Reshaping a Minibinder for an Anti-Sigma Regulatory Factor

The target is an anti-sigma regulatory factor (Ser/Thr protein kinase) from Dyadobacter, possibly one domain of it, with the sequence: MEQDRIRIHFTSNREEIPGIINTCLEHVVQRTKTSPSSPDTFSKVKWVITELLTNAVKHSGTGYCTLIIKVDNDTLTIEKQDEGNPLSLREQATGNVFRWPIESLSGKLEFQIYHNGIDSLFVTSEHSNCAKFHIEELEGVEMPGLLIDTSEHFGLLIMTKASDEFYYEYDPATKVNRFVSLFNLKNH

The 87-residue minibinder that serves as the first template is: SEKEQLIDALERLVEALEKKDEEAIKKVIKELIKMRQIHENIPFGDLGMQLLRFLNTVLHADPSKYKELIEELKEIIEEIKAQPDNQ

This is the structural model for those sequences.
Amino acid sequence: MEQDRIRIHFTSNREEIPGIINTCLEHVVQRTKTSPSSPDTFSKVKWVITELLTNAVKHSGTGYCTLIIKVDNDTLTIEKQDEGNPLSLREQATGNVFRWPIESLSGKLEFQIYHNGIDSLFVTSEHSNCAKFHIEELEGVEMPGLLIDTSEHFGLLIMTKASDEFYYEYDPATKVNRFVSLFNLKNH
Amino acid sequence: SEKEQLIDALERLVEALEKKDEEAIKKVIKELIKMRQIHENIPFGDLGMQLLRFLNTVLHADPSKYKELIEELKEIIEEIKAQPDNQ
């Protein structure tokens, strides 16, 4: 009788990252032994965990986060929880900064936060406490100018590119940030 | 081969960085981002993600850092050359 998920406390120490990755991958393998994931899937899982933990080291509003790995039937969920500052994203075109929870949300908010001339990362918010990420391929778009600082949003591009679904939720009652990556294992 | 195409593009990136040629740098990076090898990360283990991250670093780097980036890029090229073609 094994738990369907594991919880790992990360102290924002970069040296812990390889061990955490191995623990998470072992859990995934154990829970998916009747339908083993492809090498590509394991690489993408490793990408997401690495980016989530690296962002915790780089942008910590606190010194700690919790990583939760859950396998439920054919769904793998990788979730990072922290009590740091809420999500803040810069719109590519204007430089305007949006901070969660979104104030005075009227309908759907959608804007571009990163592009590399090929992939364009968009964020959408349909509720004041959430953000969903998706990528659109660009055609005929010039590469961005050199020296534009988009390094923070590049990690979000990686996580969105690797995941079947990637989103953020803020809980104002507990003041917890949740970054969630979802993999549908049946389609991999 | 895809490996030879990747190496050729990376060597052209080295030349563009050596010349500090912004338009050539952007053109080669755009070509690299389109390549299957970077998107799939399978043929070279974690190299695809490492390479995509490196390309993002180049896009944001001040030209004073180019010598350092060129050295790192040459090491990446040698690592790719050392790998089997159909892996």

Nothing described here has been made or tested in a lab: the structures are computed, and every effect on binding is a prediction.

What happens if two polar residues of the binder change together, N41H in a loop and H60F on helix 4? The mutant is predicted to bind about as well as the template, which stays in place. N41 packs on the target's W47, while H41 moves to D40 and hydrogen-bonds to it. H60 hydrogen-bonds to T150 and to the backbone of I148. F60 cannot, but it packs on P144, I148 and T150, so gains and losses may roughly cancel.

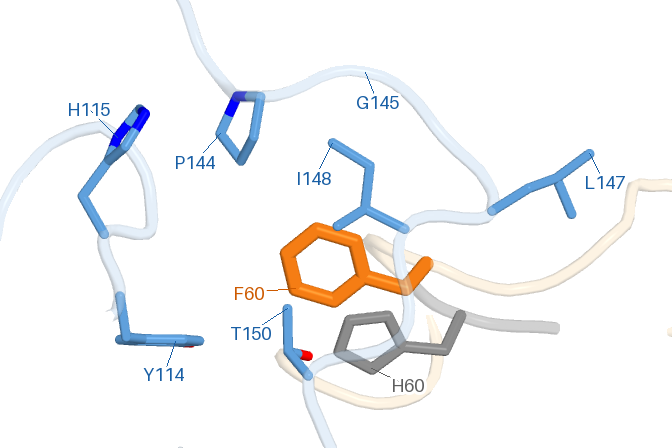
H60F, with the old side chain in gray, the new one in orange and target residues including P144, I148 and T150 in blue. In every panel, a dashed line is a polar contact in that particular model; some don't hold up in repeat predictions, and the text doesn't count them.

Can the binder's helix 4 and the loop after it take three small changes, D46T, L59I and A61V? This mutant is inferior by the score, and the template is kept. In the template, D46 forms a salt bridge with the target's K46, L59 packs on M143, and A61 only grazes L147. The mutant has no reliable modelled pose, so its new contacts can't be read. Threonine has no charge to offer K46, which may contribute, but the three substitutions are not separated.

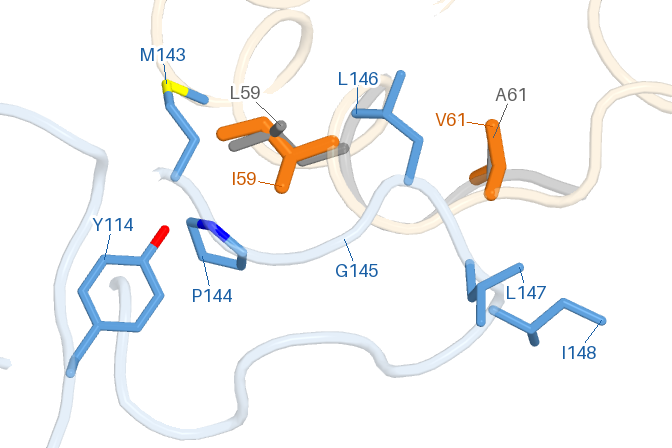
L59I and A61V, shown with target residues including M143 and L147.

How does a tyrosine do in place of the methionine at position 49, on helix 4 (M49Y)? It is predicted to bind more tightly, and it becomes the new template. M49 packs on the target's W47. Y49 keeps that contact, adds I158 and hydrogen-bonds to E51. Tyrosine is both aromatic and polar, which probably suits a spot where a tryptophan lies close to an acid. The one loss is H60's packing on D149.

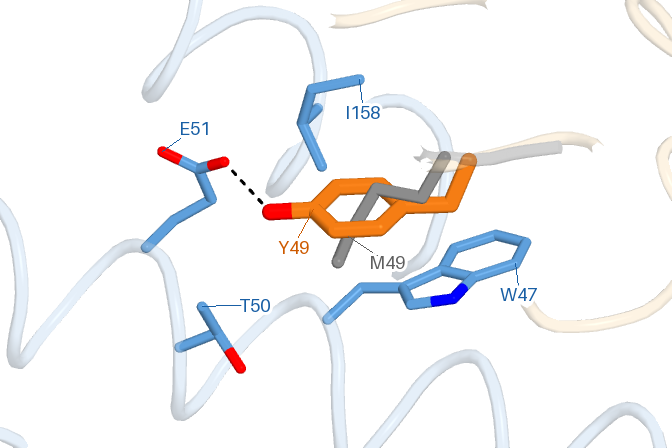
M49Y, shown with the target's W47, T50, E51 and I158.

Does it matter if two polar residues are swapped for other polar ones, N41Q in the loop and D46S on helix 4? The score puts this mutant below the template, which carries on unchanged. N41 makes only light contact with the target's D40 and W47, whereas D46 holds its salt bridge with K46. Serine is polar but uncharged, so losing that charge pair is a plausible cause. Without a dependable pose for the mutant, and with two edits at once, it remains a guess.

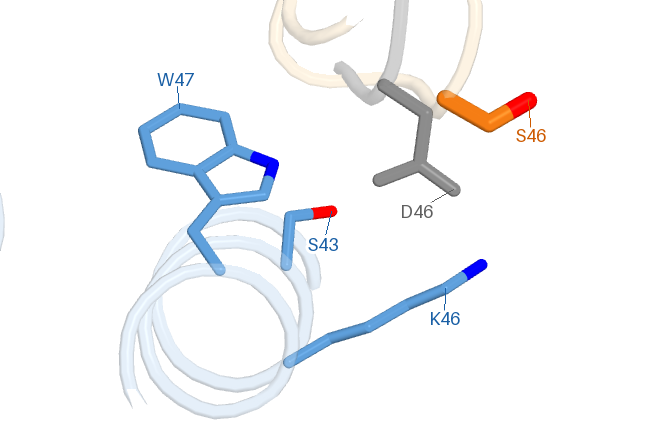
D46S, laid onto the earlier design's pose, with the target's S43, K46 and W47.

What do I42P, in the loop, and H60Q, on helix 4, do as a pair? Almost nothing: the predicted binding is level with the template's, and the template stays. Neither I42 nor P42 has a lasting contact with the target. H60 hydrogen-bonds to the backbone of I148 and packs on it, while Q60 packs on D149 instead. One modest polar contact seems to stand in for another.

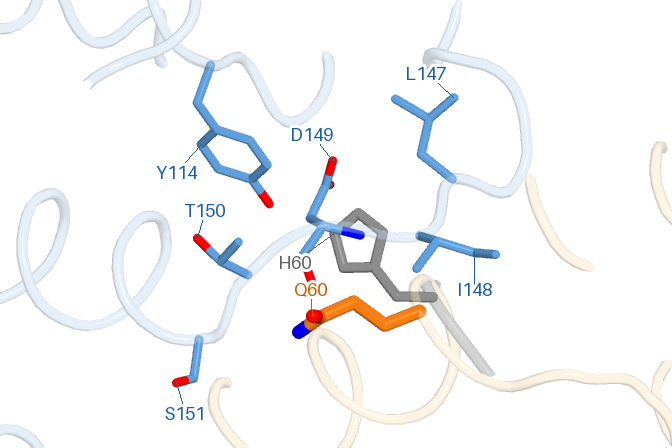
H60Q, shown with target residues including I148, D149 and T150.

What if the arginine at position 53, on helix 4, loses its whole side chain (R53G)? The mutant is predicted to bind far more weakly, so the template is retained. R53 forms a salt bridge with the target's E51 and packs on F154. Glycine can do neither, which is the likely reason for the large drop, although the mutant's own pose is not modelled with confidence. Here a single substitution carries the whole effect.

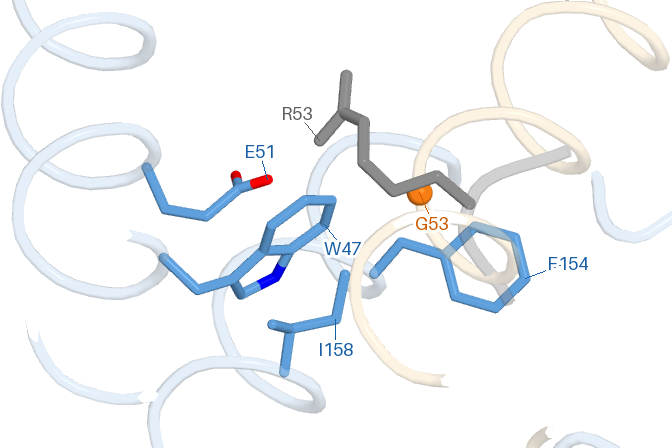
R53G, shown with the target's W47, E51, F154 and I158.

Can larger side chains make more of this surface, with N41M in the loop and L52Y on helix 4? This mutant is superior by the score and takes over as the template. N41 hardly reaches the target, but M41 packs on W47, K161 and A162. L52 packs on F154 and I158. Y52 stays on I158, adds L157 and K161, and hydrogen-bonds to N116 and D119. The binder's H39 also gains a hydrogen bond to K161. Greater reach probably helps, though the pair can't be divided.

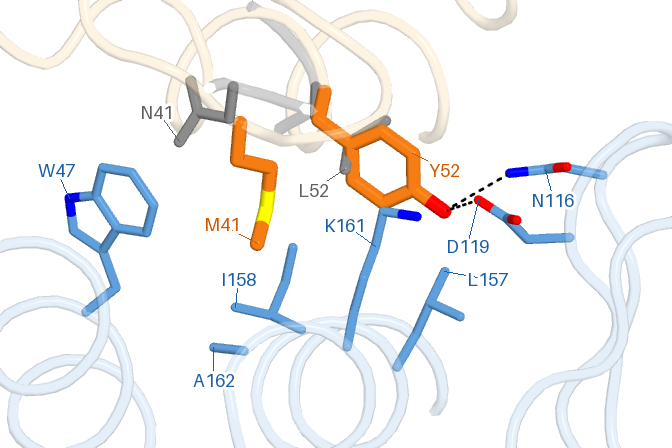
L52Y and N41M, shown with target residues including W47, N116, D119 and K161.

Is there room for change at the edges, with K34D on helix 2, T57A on helix 4 and P63D on helix 5? The three together leave the predicted binding about where it was, and the template holds. Both K34 and D34 pack on the target's I118, despite their opposite charges. A57 packs on F154, which T57 only brushes, and D63 loses a faint contact with L147. None of these positions appears to carry much of the interface in this setting.

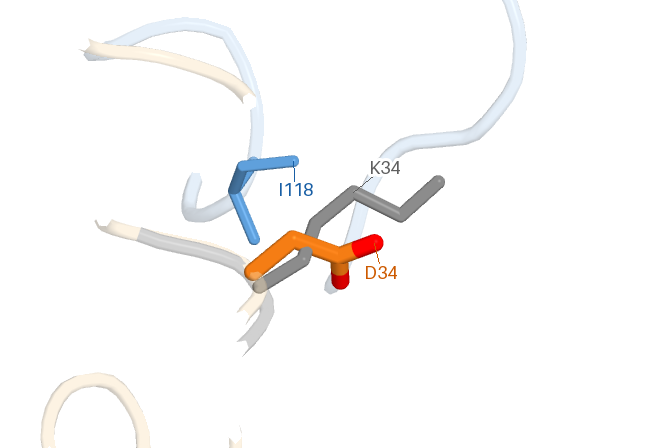
K34D, shown with the target's I118.

Would tryptophan serve at two positions at once, K30W on helix 2 and Y49W on helix 4? The mutant is predicted to bind more weakly than the template, which remains. K30 packs on I118 and M143 and hydrogen-bonds to the backbone of V141; W30 packs on M143 and P144 only. W49 touches K44, W47, K161 and A162 but gives up Y49's hydrogen bond to E51. The binder also shifts in its modelled pose. Added bulk may not repay the lost polar contacts.

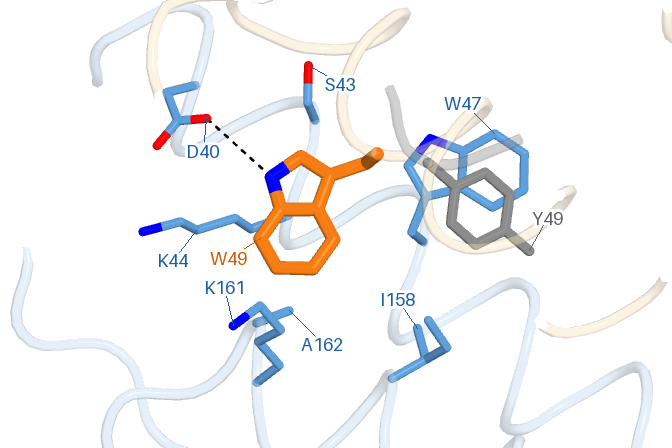
Y49W, shown with target residues including K44, W47, K161 and A162.

What about E22D on helix 2, with H60Q tried again on helix 4? This time the pair is predicted to bind more tightly than the template, and it is carried forward. D22 keeps both the negative charge and the packing on the target's L146. In this template H60 bonds to Y114 and to the backbone of G145, whereas Q60 packs on D149 and T150 and hydrogen-bonds to the backbone of T150 and S151. Elsewhere, P43 gains D40 and W47, and N56 gains a hydrogen bond to T150. Since H60Q made no difference earlier, its value may depend on its surroundings.

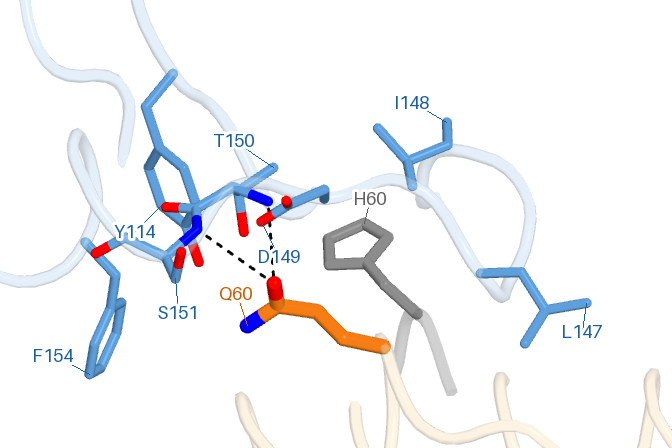
H60Q in the later template, shown with target residues including D149, T150 and S151.

How does the binder respond to M41F in the loop, D46Y on helix 4 and A61E in the loop after it? It is far inferior by the score, and the template stands. F41 keeps I158 and K161 but loses W47 and A162. Y46 gives up D46's salt bridge with K46 and its hydrogen bond to W47, keeping only a light touch on W47. E61 grazes L147 just as A61 did. The missing charge pair is a reasonable suspect, but three edits came together.

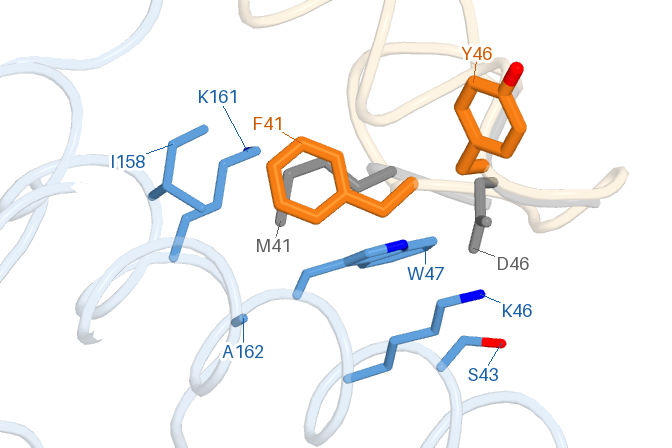
M41F and D46Y, shown with target residues including K46, W47, I158 and K161.

Can other polar side chains fill three helix 4 positions, as Y52R, R53Q and Q60N? The predicted binding falls sharply, and the template is unchanged. Y52 hydrogen-bonds to the target's N116 and D119 and packs on F154 and K161, R53 pairs with E51, and Q60 bonds to the backbone of T150 and S151. The mutant gives no trustworthy pose. Glutamine's lack of charge opposite E51 may be part of the trouble, in line with the loss seen for R53G.

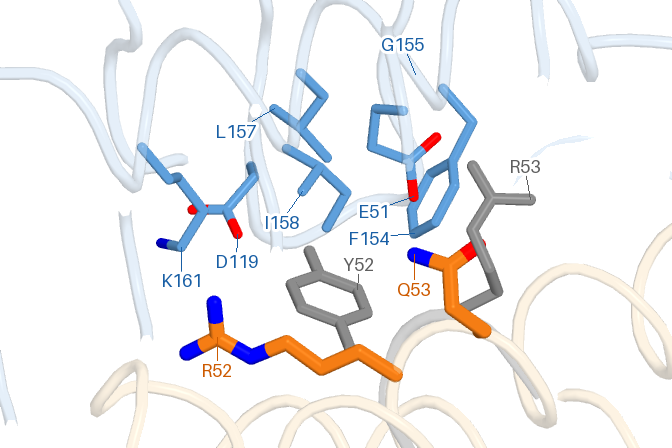
Y52R and R53Q, laid onto the earlier design's pose, with target residues including E51, D119, F154 and K161.

What if three contact residues are trimmed or made more polar: I33S on helix 2, H39G on helix 3 and M41N in the loop? The mutant is predicted to bind much more weakly, and the template is kept. S33 holds I118 but not N116. G39 loses H39's hydrogen bond to D119 and its packing on E137, and N41 has no steady contact where M41 touches W47, I158, K161 and A162. Smaller side chains simply cover less here, which likely costs binding.

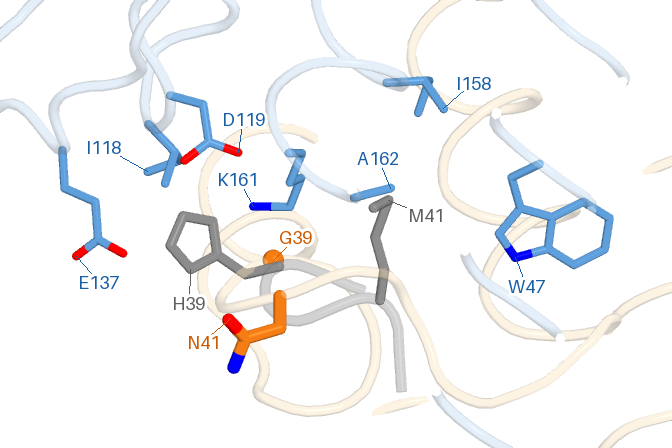
H39G and M41N, shown with target residues including W47, D119, E137 and K161.

And if helix 2 takes I25E and I29M while helix 3 takes H39F? This too is far inferior by the score, so the template goes on as before. E25 has no steady contact, and M29 only skims M143, on which I29 packs. F39 packs on K161 but drops the hydrogen bond to D119 and the contact with E137. A nonpolar ring is probably a poor match for two acids, though the helix 2 changes may weigh as much.

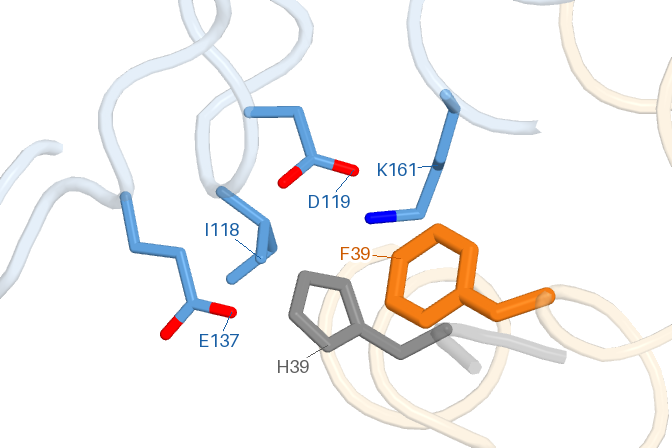
H39F, shown with the target's I118, D119, E137 and K161.

Does arginine work at both K26R, on helix 2, and H39R, on helix 3? The pair is predicted to bind more weakly, and the template keeps its place. R26 packs on M143 and L146 exactly as K26 does, and R39 forms a salt bridge with E137. On the other side, H39's hydrogen bond to D119 is gone, M41 leaves A162, and P43 leaves D40 and W47. The contacts offer no clear explanation.

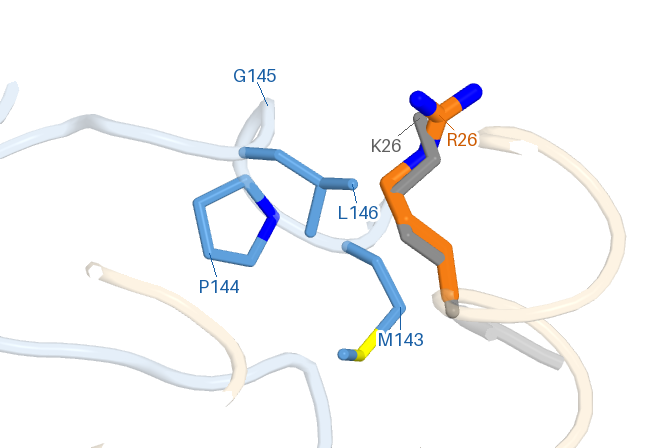
K26R, shown with the target's M143, P144, G145 and L146.

What does H39R do alongside I42A in the loop and D62R in the loop after helix 4? This mutant is predicted to bind more tightly and becomes the template. R39 now forms salt bridges with both D119 and E137, with its positive charge also near K161. A42 packs on D40, K44 and W47, where I42 had no steady contact, and R62 packs on L147. P43 again loses D40 and W47. Pairing a positive side chain with two acids probably helps, but H39R also appears in a weaker mutant, so its partners matter.

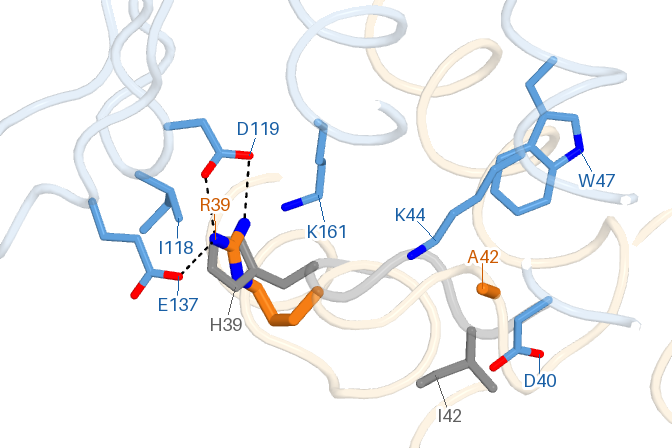
H39R and I42A, shown with target residues including D40, W47, D119 and E137.

That last mutant is the best overall, predicted to bind far more tightly than the starting design, with a confidently modelled interface: SEKEQLIDALERLVEALEKKDDEAIKKVIKELIKMRQIREMAPFGDLGYQLYRFLNTVLQARPSKYKELIEELKEIIEEIKAQPDNQ

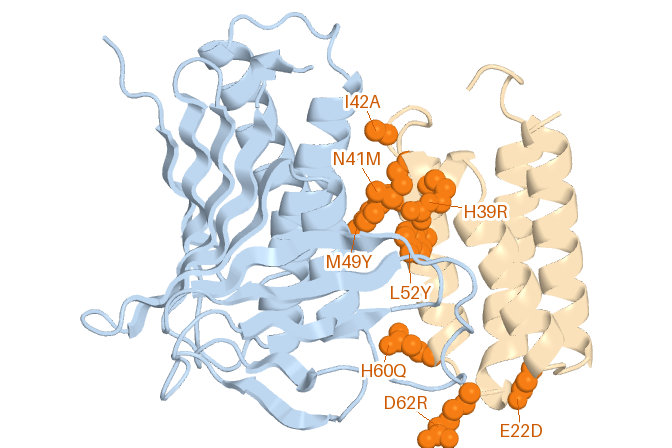
The whole final complex, with the target in pale blue, the binder in pale orange and the side chains that differ from the start as orange spheres.

What does this target want from a binder? The predictions favor a helix 4 that pairs charge with charge and lays aromatic, polar side chains between. The clearest need is R53 against the target's E51 and F154: removing it alone is very costly. Y49 is the clearest gain, reaching W47, I158 and E51, while tryptophan there appears only in a weaker mutant. An acid at 46 suits K46, as threonine, serine and tyrosine all occur in weaker mutants, though never alone. Y52 and M41 arrive together in a better design, so their credit is shared; both cover the area around K161.

Position 60 is forgiving, with histidine, phenylalanine and glutamine all acceptable in some setting. At 39, facing D119 and E137, arginine looks promising but depends on context, and glycine and phenylalanine appear only in much weaker mutants. Helix 2 supplies a greasy face, I29 and I33, against M143, N116 and I118, while K34 tolerates change. Best avoided, on these predictions, are losing the charges at 46 and 53, shrinking the contact residues, and adding bulk at the expense of hydrogen bonds.